# Reading a nanobody interface with UPF0235 protein GX547_10685

The starting design is a 116-residue nanobody that uses all three CDR loops to contact UPF0235 protein GX547_10685, from a PVC group bacterium. Residues are numbered sequentially along each chain, without an antibody numbering scheme.

Target sequence: MPGETPQLAITARPGGIELRVKVVPGASRSRLAGRLGDALKVAVAAPPEGGKANAALIELLASALGVKRADVAVVSGHGNPLKRVSVNGISVADARARLSGAE

Starting nanobody: QVQLVESGGGLVRTGGSLRLSCAASGSISGINQMKWYRQAPGLQREWIATIPSTGLILYASSVEGRFTGSRENEETVYLYLNNLEPEDTAVYYCEVLDLSTSRRYWGQGTQVTVSS

In silico complex, binder last:
């Protein structure tokens, strides 16, 4: 069916966007790693424990989207590799444009 | 408005190195990252690197470890191309997106040609 072609699920919210992110911890460098279904796949240079992977994710997304670290928050999935993340200060269209190279 | 000018391209042998630069001018106060792309003949434009005003410099997997980005100042970024291979042959572009207007700006590009 036409609607089954995957793309990043980026949704609008007041003041910004929300997206799902699959996190692979323990990488040698933090990087965008394409897609897993409709989620953004990222590798982070941090172990999973102690919130370190979440902090590395926030740094990576802030850098990729050109927003401040304070504009990025893990909304759910703090202990789960599949997380929901909010980002203030960017539209869905602009976020999609800035993440398109990682797809 | 924003103007971008790339320079530093040229002809180089496999294994060689080049330094590309991108200089921005005009109304640049709203620019919070500068990006590098390349386009080989007949192919789609490919993202290579993102150089934010602050934070991590990001690289496409195809160039990671070989290319290094840096920022000289608010107007100028570099891309150091090392261990070049024939598949790196392309026109290299810089790009900015002004989040306040959602306008994208591109340079005219600089040609990099890597011979065997």
């Amino acid at each position: 069916m036409p609607g089954e072609t995957p793309q990043l699920a980026i949704t609008a919210r007041p003041g910004g966007i929300e997206l799902r992110v699959k996190v692979v911890p323990g990488a040698s460098r933090s990087r965008l790693a394409g897609r897993l279904g409709d989620a953004l796949k990222v590798a982070v240079a941090a172990p999973p424990e102690g919130g370190k992977a979440n902090a590395a994710l926030i740094e990576l997304l802030a850098s990729a989207l050109g927003v401040k670290r304070a504009d990025v928050a893990v909304v759910s999935g703090h202990g789960n590799p599949l997380k929901r993340v909010s980002v203030n200060g960017i539209s869905v269209a602009d976020a999609r444009a800035r993440l398109s190279g990682a797809e | 408005q924003v103007q971008l000018v790339e320079s530093g391209g040229g002809l180089v042998r496999t294994g060689g190195s080049l330094r590309l630069s991108c200089a921005a001018s005009g109304s640049i106060s709203g620019i919070n990252q500068m990006k590098w792309y390349r386009q080989a003949p007949g192919l789609q434009r490919e993202w290579i690197a993102t150089i934010p005003s602050t934070g991590l410099i990001l690289y496409a997997s195809s160039v990671e470890g070989r290319f290094t980005g840096s920022r000289e100042n608010e107007e100028t970024v570099y891309l150091y191309l090392n261990n070049l291979e024939p598949e790196d042959t392309a026109v290299y572009y810089c790009e900015v997106l002004d989040l306040s207007t959602s306008r994208r700006y591109w340079g005219q590009g600089t040609q990099v040609t890597v011979s065997s």

In CDR2, Pro52, Leu56 and Leu58 rest against the target helix bearing Glu59, Leu60, Ser63 and Ala64. In CDR3, Leu97, Leu99 and Ser102 meet a second target helix, bearing Asp94 and Arg98. Asn32 and Gln33 of CDR1 form hydrogen bonds to both regions.

Every structure and outcome here is computed, with each verdict resting on a predicted interface's score and none on an experiment. Each candidate is built from and compared with the template, the best design so far. Edits always refer to the nanobody.

## CDR2 and CDR3 against the helices

The first candidate carries Leu56Ile, which is expected to enhance affinity. Like leucine, isoleucine lies against the target's Glu59 and Leu60 and hydrogen-bonds to Ser63 through its backbone, but it also reaches the target's Ser30. Nearby, the nanobody's Leu58 gains contact with the target's Ser63. Branching closer to the backbone may suit this surface, and Ile56 enters the template.

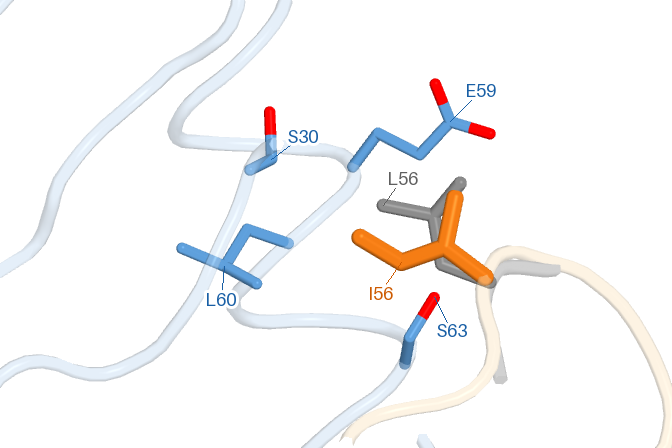
Leu56Ile beside the target's Ser30, Glu59, Leu60 and Ser63, with the old side chain gray, the new one orange and target residues blue. Only one of the repeated predictions is pictured each time, with dashes for its possible hydrogen bonds; only those that persist from model to model count as bonds in the text.

Ser102Arg, in CDR3, is expected to reduce affinity. A hydrogen bond to the target's Asp94 becomes a salt bridge, but the nanobody's Leu97 loses contact with that aspartate and its Leu99 with the target's Ile90. The charge pair apparently does not repay the lost packing, so serine stays.

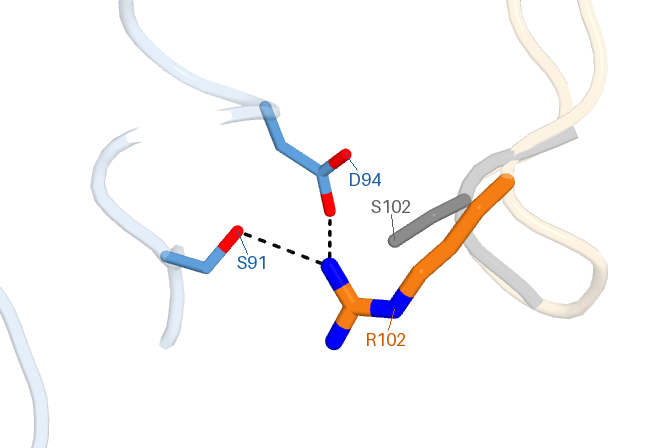
Ser102Arg with the target's Ser91 and Asp94.

Leu99Phe together with Ser102Arg is favored by the calculation. The pose shifts: Phe99 lies against the target's Gly66 and Arg98, giving up Ile90 and Asp94, while Arg102 both packs and forms a salt bridge with Asp94. The nanobody's Gln33 gains a hydrogen bond to the backbone of target Arg98, and Lys35 and Tyr37 to that of target Ser100. Its Asn32 releases the target's Gly66, and Gln33 releases Ser63.

Because Arg102 alone was unfavorable, Phe99 makes the difference in this background, perhaps because a flat ring fits well against glycine and arginine. Both edits are carried forward.

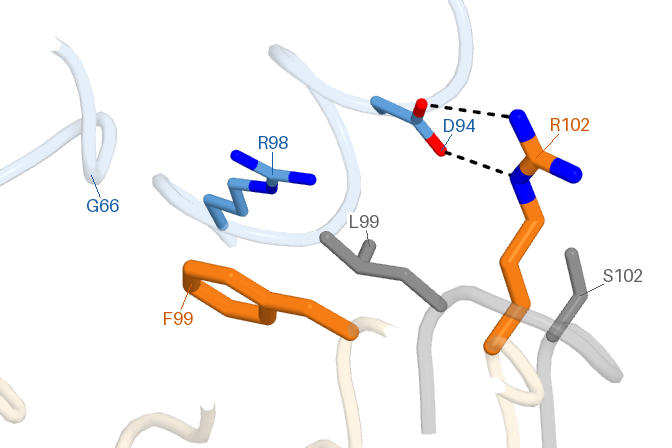
Leu99Phe and Ser102Arg with the target's Gly66, Asp94 and Arg98, the old binder laid onto the new pose.

## Polar contacts and neighboring packing

With Gln33Asp and Arg102Tyr, the nanobody is far less likely to bind, by the model, which finds no reliable placement for it. Gln33 had hydrogen-bonded to the backbone of the target's Ala64 and Arg98. Aspartate is shorter and cannot donate such bonds, and tyrosine cannot form the salt bridge to target Asp94. Either loss could be responsible, and the template stands.

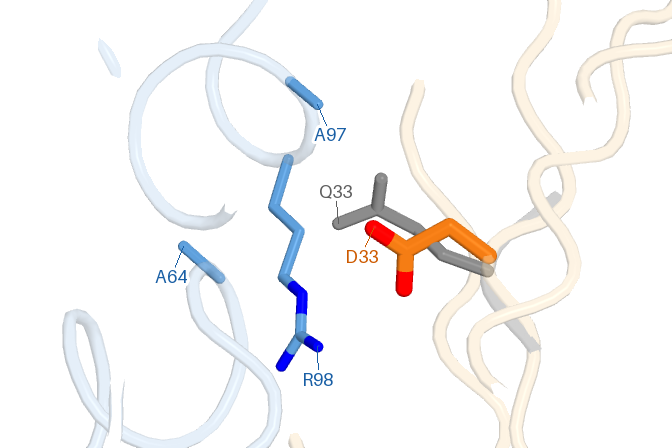
Gln33Asp with the target's Ala64, Ala97 and Arg98, the variant laid onto the earlier pose.

Lys35Leu with Tyr59Asp is strongly disfavored by the calculation and leaves the docking uncertain. Leucine lacks the amino group with which Lys35 bonds to the backbone of the target's Arg98 and Ser100. Aspartate removes a CDR2 ring that rested on the target's Arg29, and its complementary charge does not rescue the pair. Neither edit is kept.

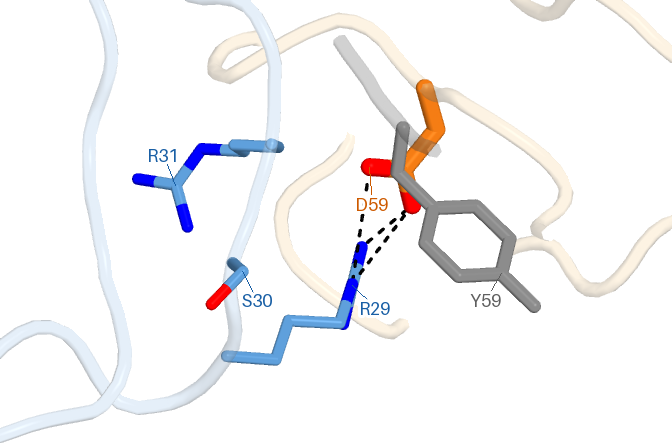
Tyr59Asp with the target's Arg29, Ser30 and Arg31.

Combining Pro52Val and Arg102His is expected to give a much weaker binder, with no trustworthy pose. Pro52 sat against the target's Ser63 and may also shape CDR2. Histidine, shorter than arginine and mostly neutral, is probably a poorer partner for the target's Asp94. The pair is dropped.

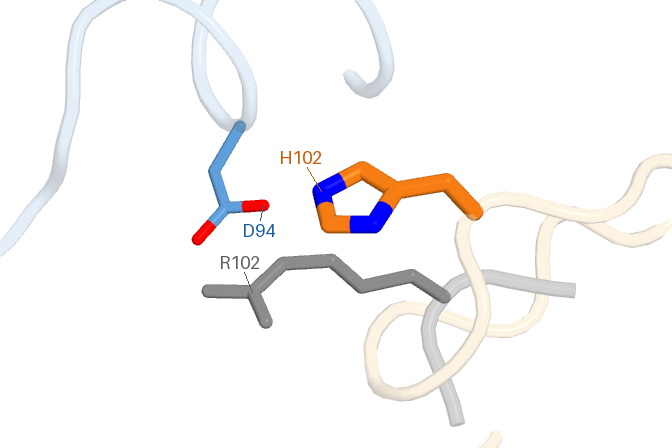
Arg102His with the target's Asp94, the variant laid onto the earlier pose.

Ile56Leu and Phe99Leu, which restore two starting residues, are far inferior by the score. The model cannot settle on a complex once isoleucine is removed from the target's Glu59 and Leu60, and phenylalanine from Gly66 and Arg98. This agrees with the earlier gains at both positions, which remain in the template.

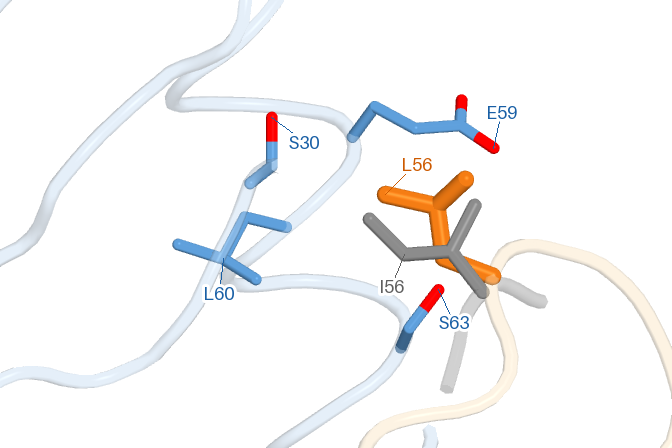
Ile56Leu with the target's Ser30, Glu59, Leu60 and Ser63.

Tyr59Lys with Leu97Trp is expected to reduce affinity sharply, and no dependable pose emerges. Lysine puts a positive charge where tyrosine met the target's Arg29, while tryptophan may crowd the space leucine filled against the target's Ala97 and Arg98. Their effects cannot be separated, and both are discarded.

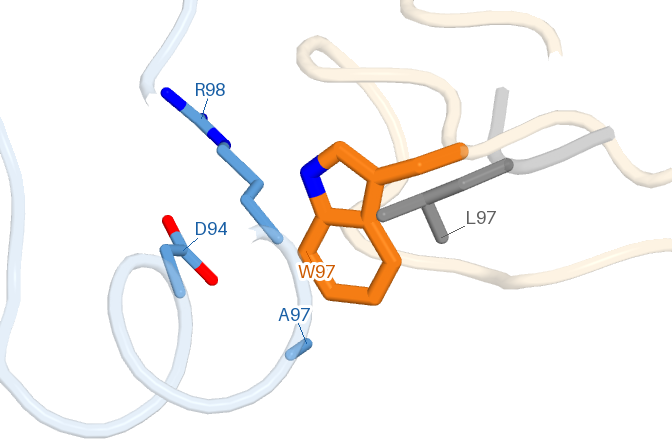
Leu97Trp with the target's Asp94, Ala97 and Arg98.

## The strand and loop contacts

Leu58Val with Tyr59Trp is expected to make a stronger binder. Valine keeps leucine's contacts with the target's Leu32, Leu60 and Ala64 and adds Ser63. Tryptophan, like tyrosine, rests on the target's Arg29 and pairs backbone to backbone with Leu32, while the nanobody's Tyr37 loses contact with target Gly101. A compact valine may seat more closely, and a larger ring may cover the arginine better, but neither is tested alone. Both join the template.

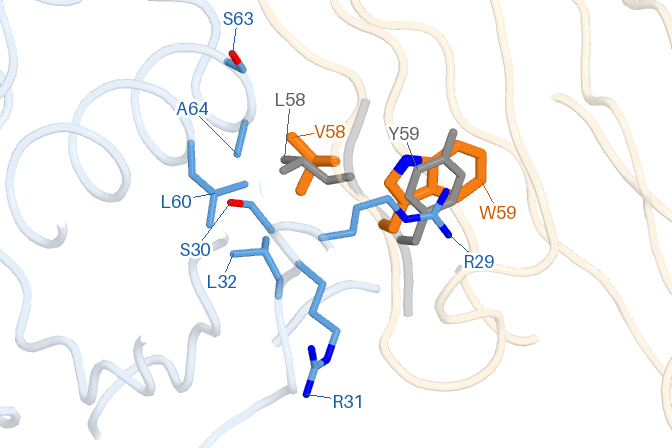
Leu58Val and Tyr59Trp with the target's Arg29, Ser30, Arg31, Leu32, Leu60, Ser63 and Ala64.

The calculation strongly disfavors Trp59His with Arg102Asn, and the binding geometry becomes uncertain. Histidine offers the target's Arg29 a smaller, more polar ring, and asparagine has no charge for Asp94. Either could loosen the interface, so the template is unchanged.

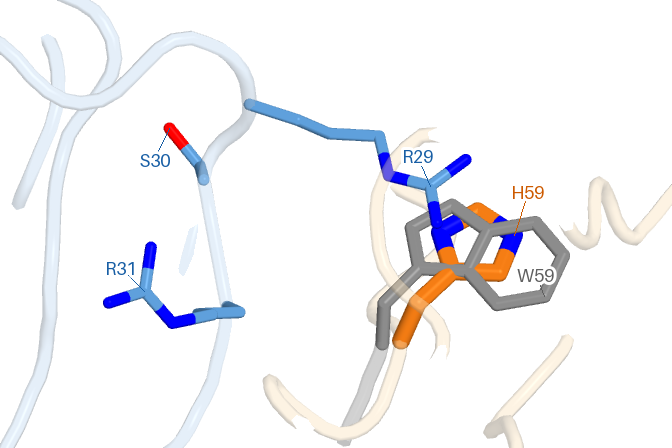
Trp59His with the target's Arg29, Ser30 and Arg31, the variant laid onto the earlier pose.

Lys35Arg with Arg104Trp makes binding much less likely, by the model, which cannot place this candidate with confidence. Arginine preserves the charge at 35, but its broader tip may not fit the backbone of the target's Arg98 and Ser100. Tryptophan replaces the CDR3 arginine that hydrogen-bonded to the backbone of target Ala97. Neither is retained.

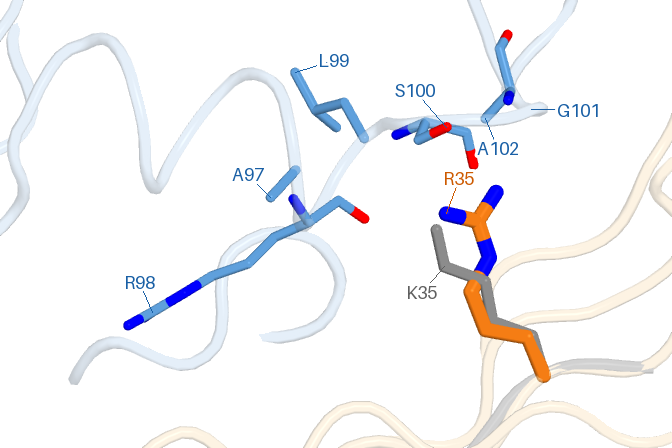
Lys35Arg with target residues Ala97 through Ala102, the variant laid onto the earlier pose.

Trp59Tyr with Phe99Leu is far inferior by the score. Tyrosine preserves the contacts with the target's Arg29 and Leu32. Leucine still touches target Arg98 but no longer reaches Gly66, and the nanobody's Gln33 loses its bond to the Arg98 backbone. These changes point toward position 99, though the smaller ring at 59 may contribute. The template keeps both of its aromatic residues.

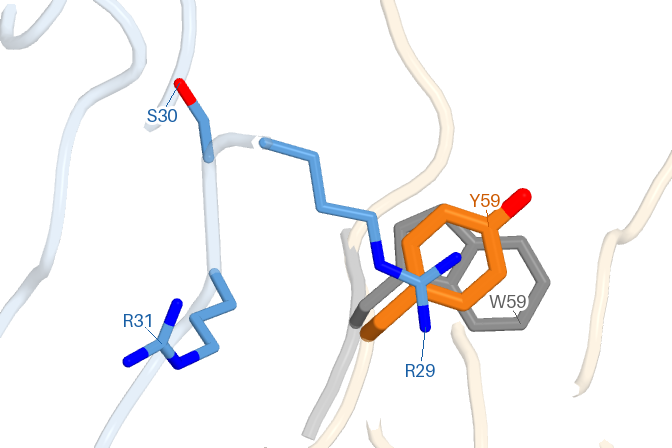
Trp59Tyr with the target's Arg29, Ser30 and Arg31.

## Side-chain size along the helices

Gly55Ser with Leu97Val is expected to weaken binding greatly and yields no credible pose. Gly55 only grazes the target's Ser63, so its contacts explain little, although glycine may permit a turn in CDR2. Valine may be too short to reach the target's Ala97 and Arg98 as leucine does. Both edits are set aside.

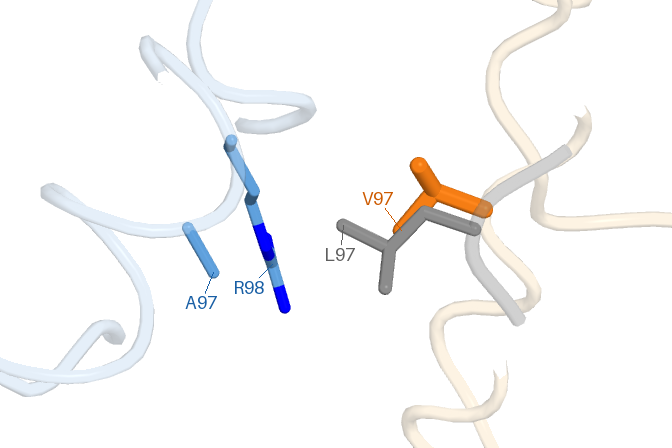
Leu97Val with the target's Ala97 and Arg98.

The candidate bearing Pro52His and Arg104Val is strongly disfavored by the calculation, its position on the target unresolved. Histidine is bulkier than the proline beside the target's Ser63, and valine's side chain cannot hydrogen-bond to the backbone of target Ala97. Either may matter, and neither is adopted.

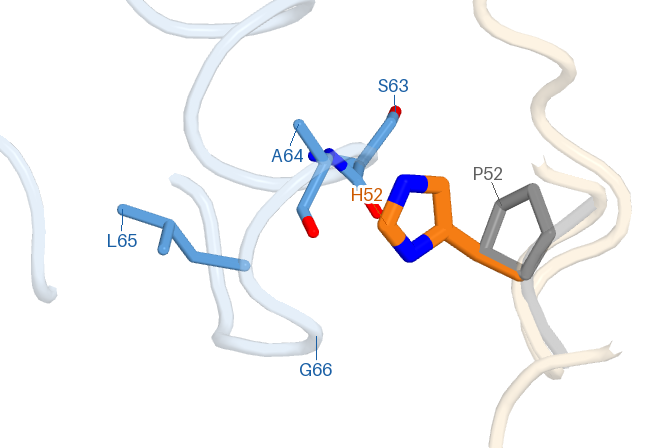
Pro52His with the target's Ser63, Ala64, Leu65 and Gly66, the variant laid onto the earlier pose.

Ile56Thr is expected to reduce affinity. The backbone hydrogen bond to the target's Ser63 survives, but packing against Glu59 and Leu60 disappears. Threonine branches as isoleucine does, yet is smaller and polar, suggesting that this position needs nonpolar bulk as well as the shape. Isoleucine stays.

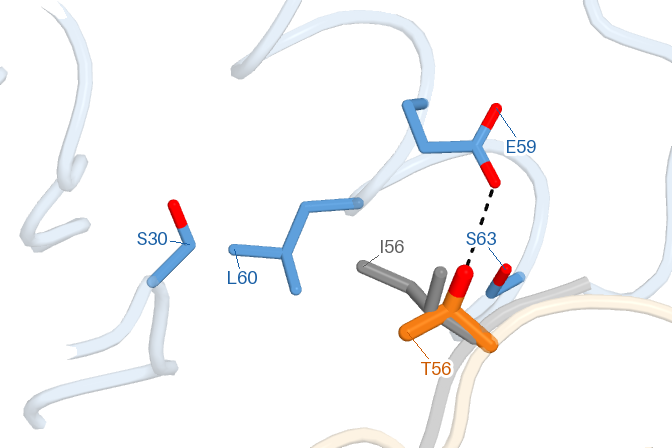
Ile56Thr with the target's Ser30, Glu59, Leu60 and Ser63.

Gln33Tyr with Phe99Leu is expected to be a much weaker binder. Tyrosine packs against the target's Ala64, Gly66 and Arg98, and its backbone partners are Ser63 and Gly66 rather than Ala64 and Arg98. Leucine trades target Gly66 for Asp94. Elsewhere, the nanobody's Tyr37 loses its bond to target Ser100, Leu97 leaves target Arg98, and Arg104 switches from target Ala97 to Ser100. The new contacts seem not to offset this disruption, and the template holds.

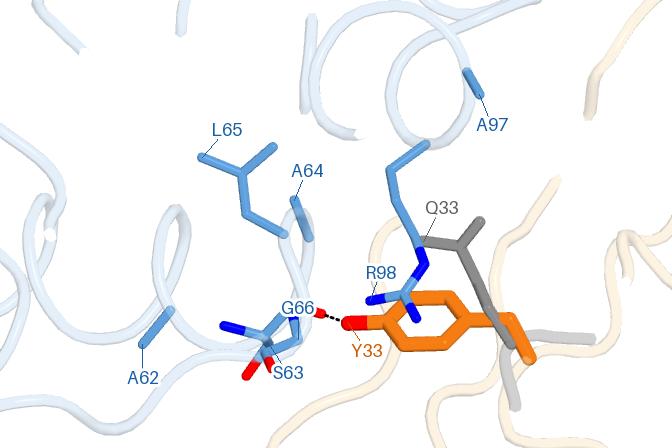
Gln33Tyr with the target's Ala62, Ser63, Ala64, Leu65, Gly66, Ala97 and Arg98.

## What the target asks of a binder

The best design carries Leu56Ile, Leu58Val, Tyr59Trp, Leu99Phe and Ser102Arg. It is far superior to the start by the score, and its interface is predicted with confidence.

Final nanobody: QVQLVESGGGLVRTGGSLRLSCAASGSISGINQMKWYRQAPGLQREWIATIPSTGIIVWASSVEGRFTGSRENEETVYLYLNNLEPEDTAVYYCEVLDFSTRRRYWGQGTQVTVSS

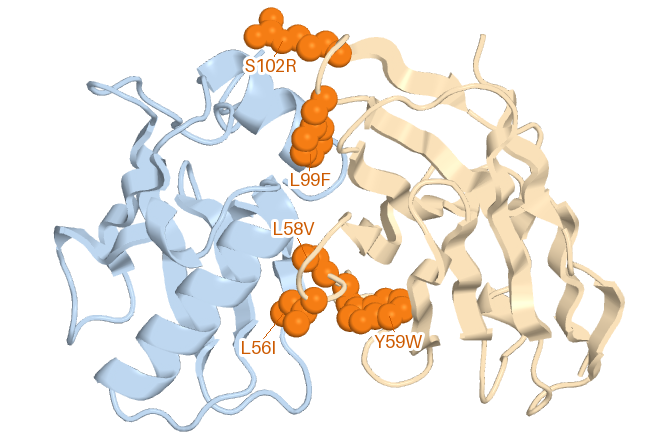
The whole final complex, with the target pale blue, the binder pale orange and side chains that differ from the start as orange spheres.

In CDR2, the predictions favor branched nonpolar residues against the target's Leu60 helix, Ile56 and Val58, followed by a large aromatic at 59 over target Arg29. In CDR3, they favor Phe99 against the target's Gly66 and Arg98, a mid-sized Leu97 alongside, and Arg102 opposite target Asp94 when Phe99 is present. The nanobody's Gln33, Lys35, Tyr37 and Arg104 supply hydrogen bonds to the target's backbone around Ala64 and from Ala97 to Ser100.

The predictions argue against a small polar residue at 56, and against leucine at 99 alongside Arg102. Replacing Pro52, resizing Leu97, putting a charge at 59, or altering the donors at 33, 35, 102 and 104 also fares poorly, though only paired edits support these cautions. Overall, the model favors close packing with backbone hydrogen bonds intact, and an added salt bridge alone is not enough.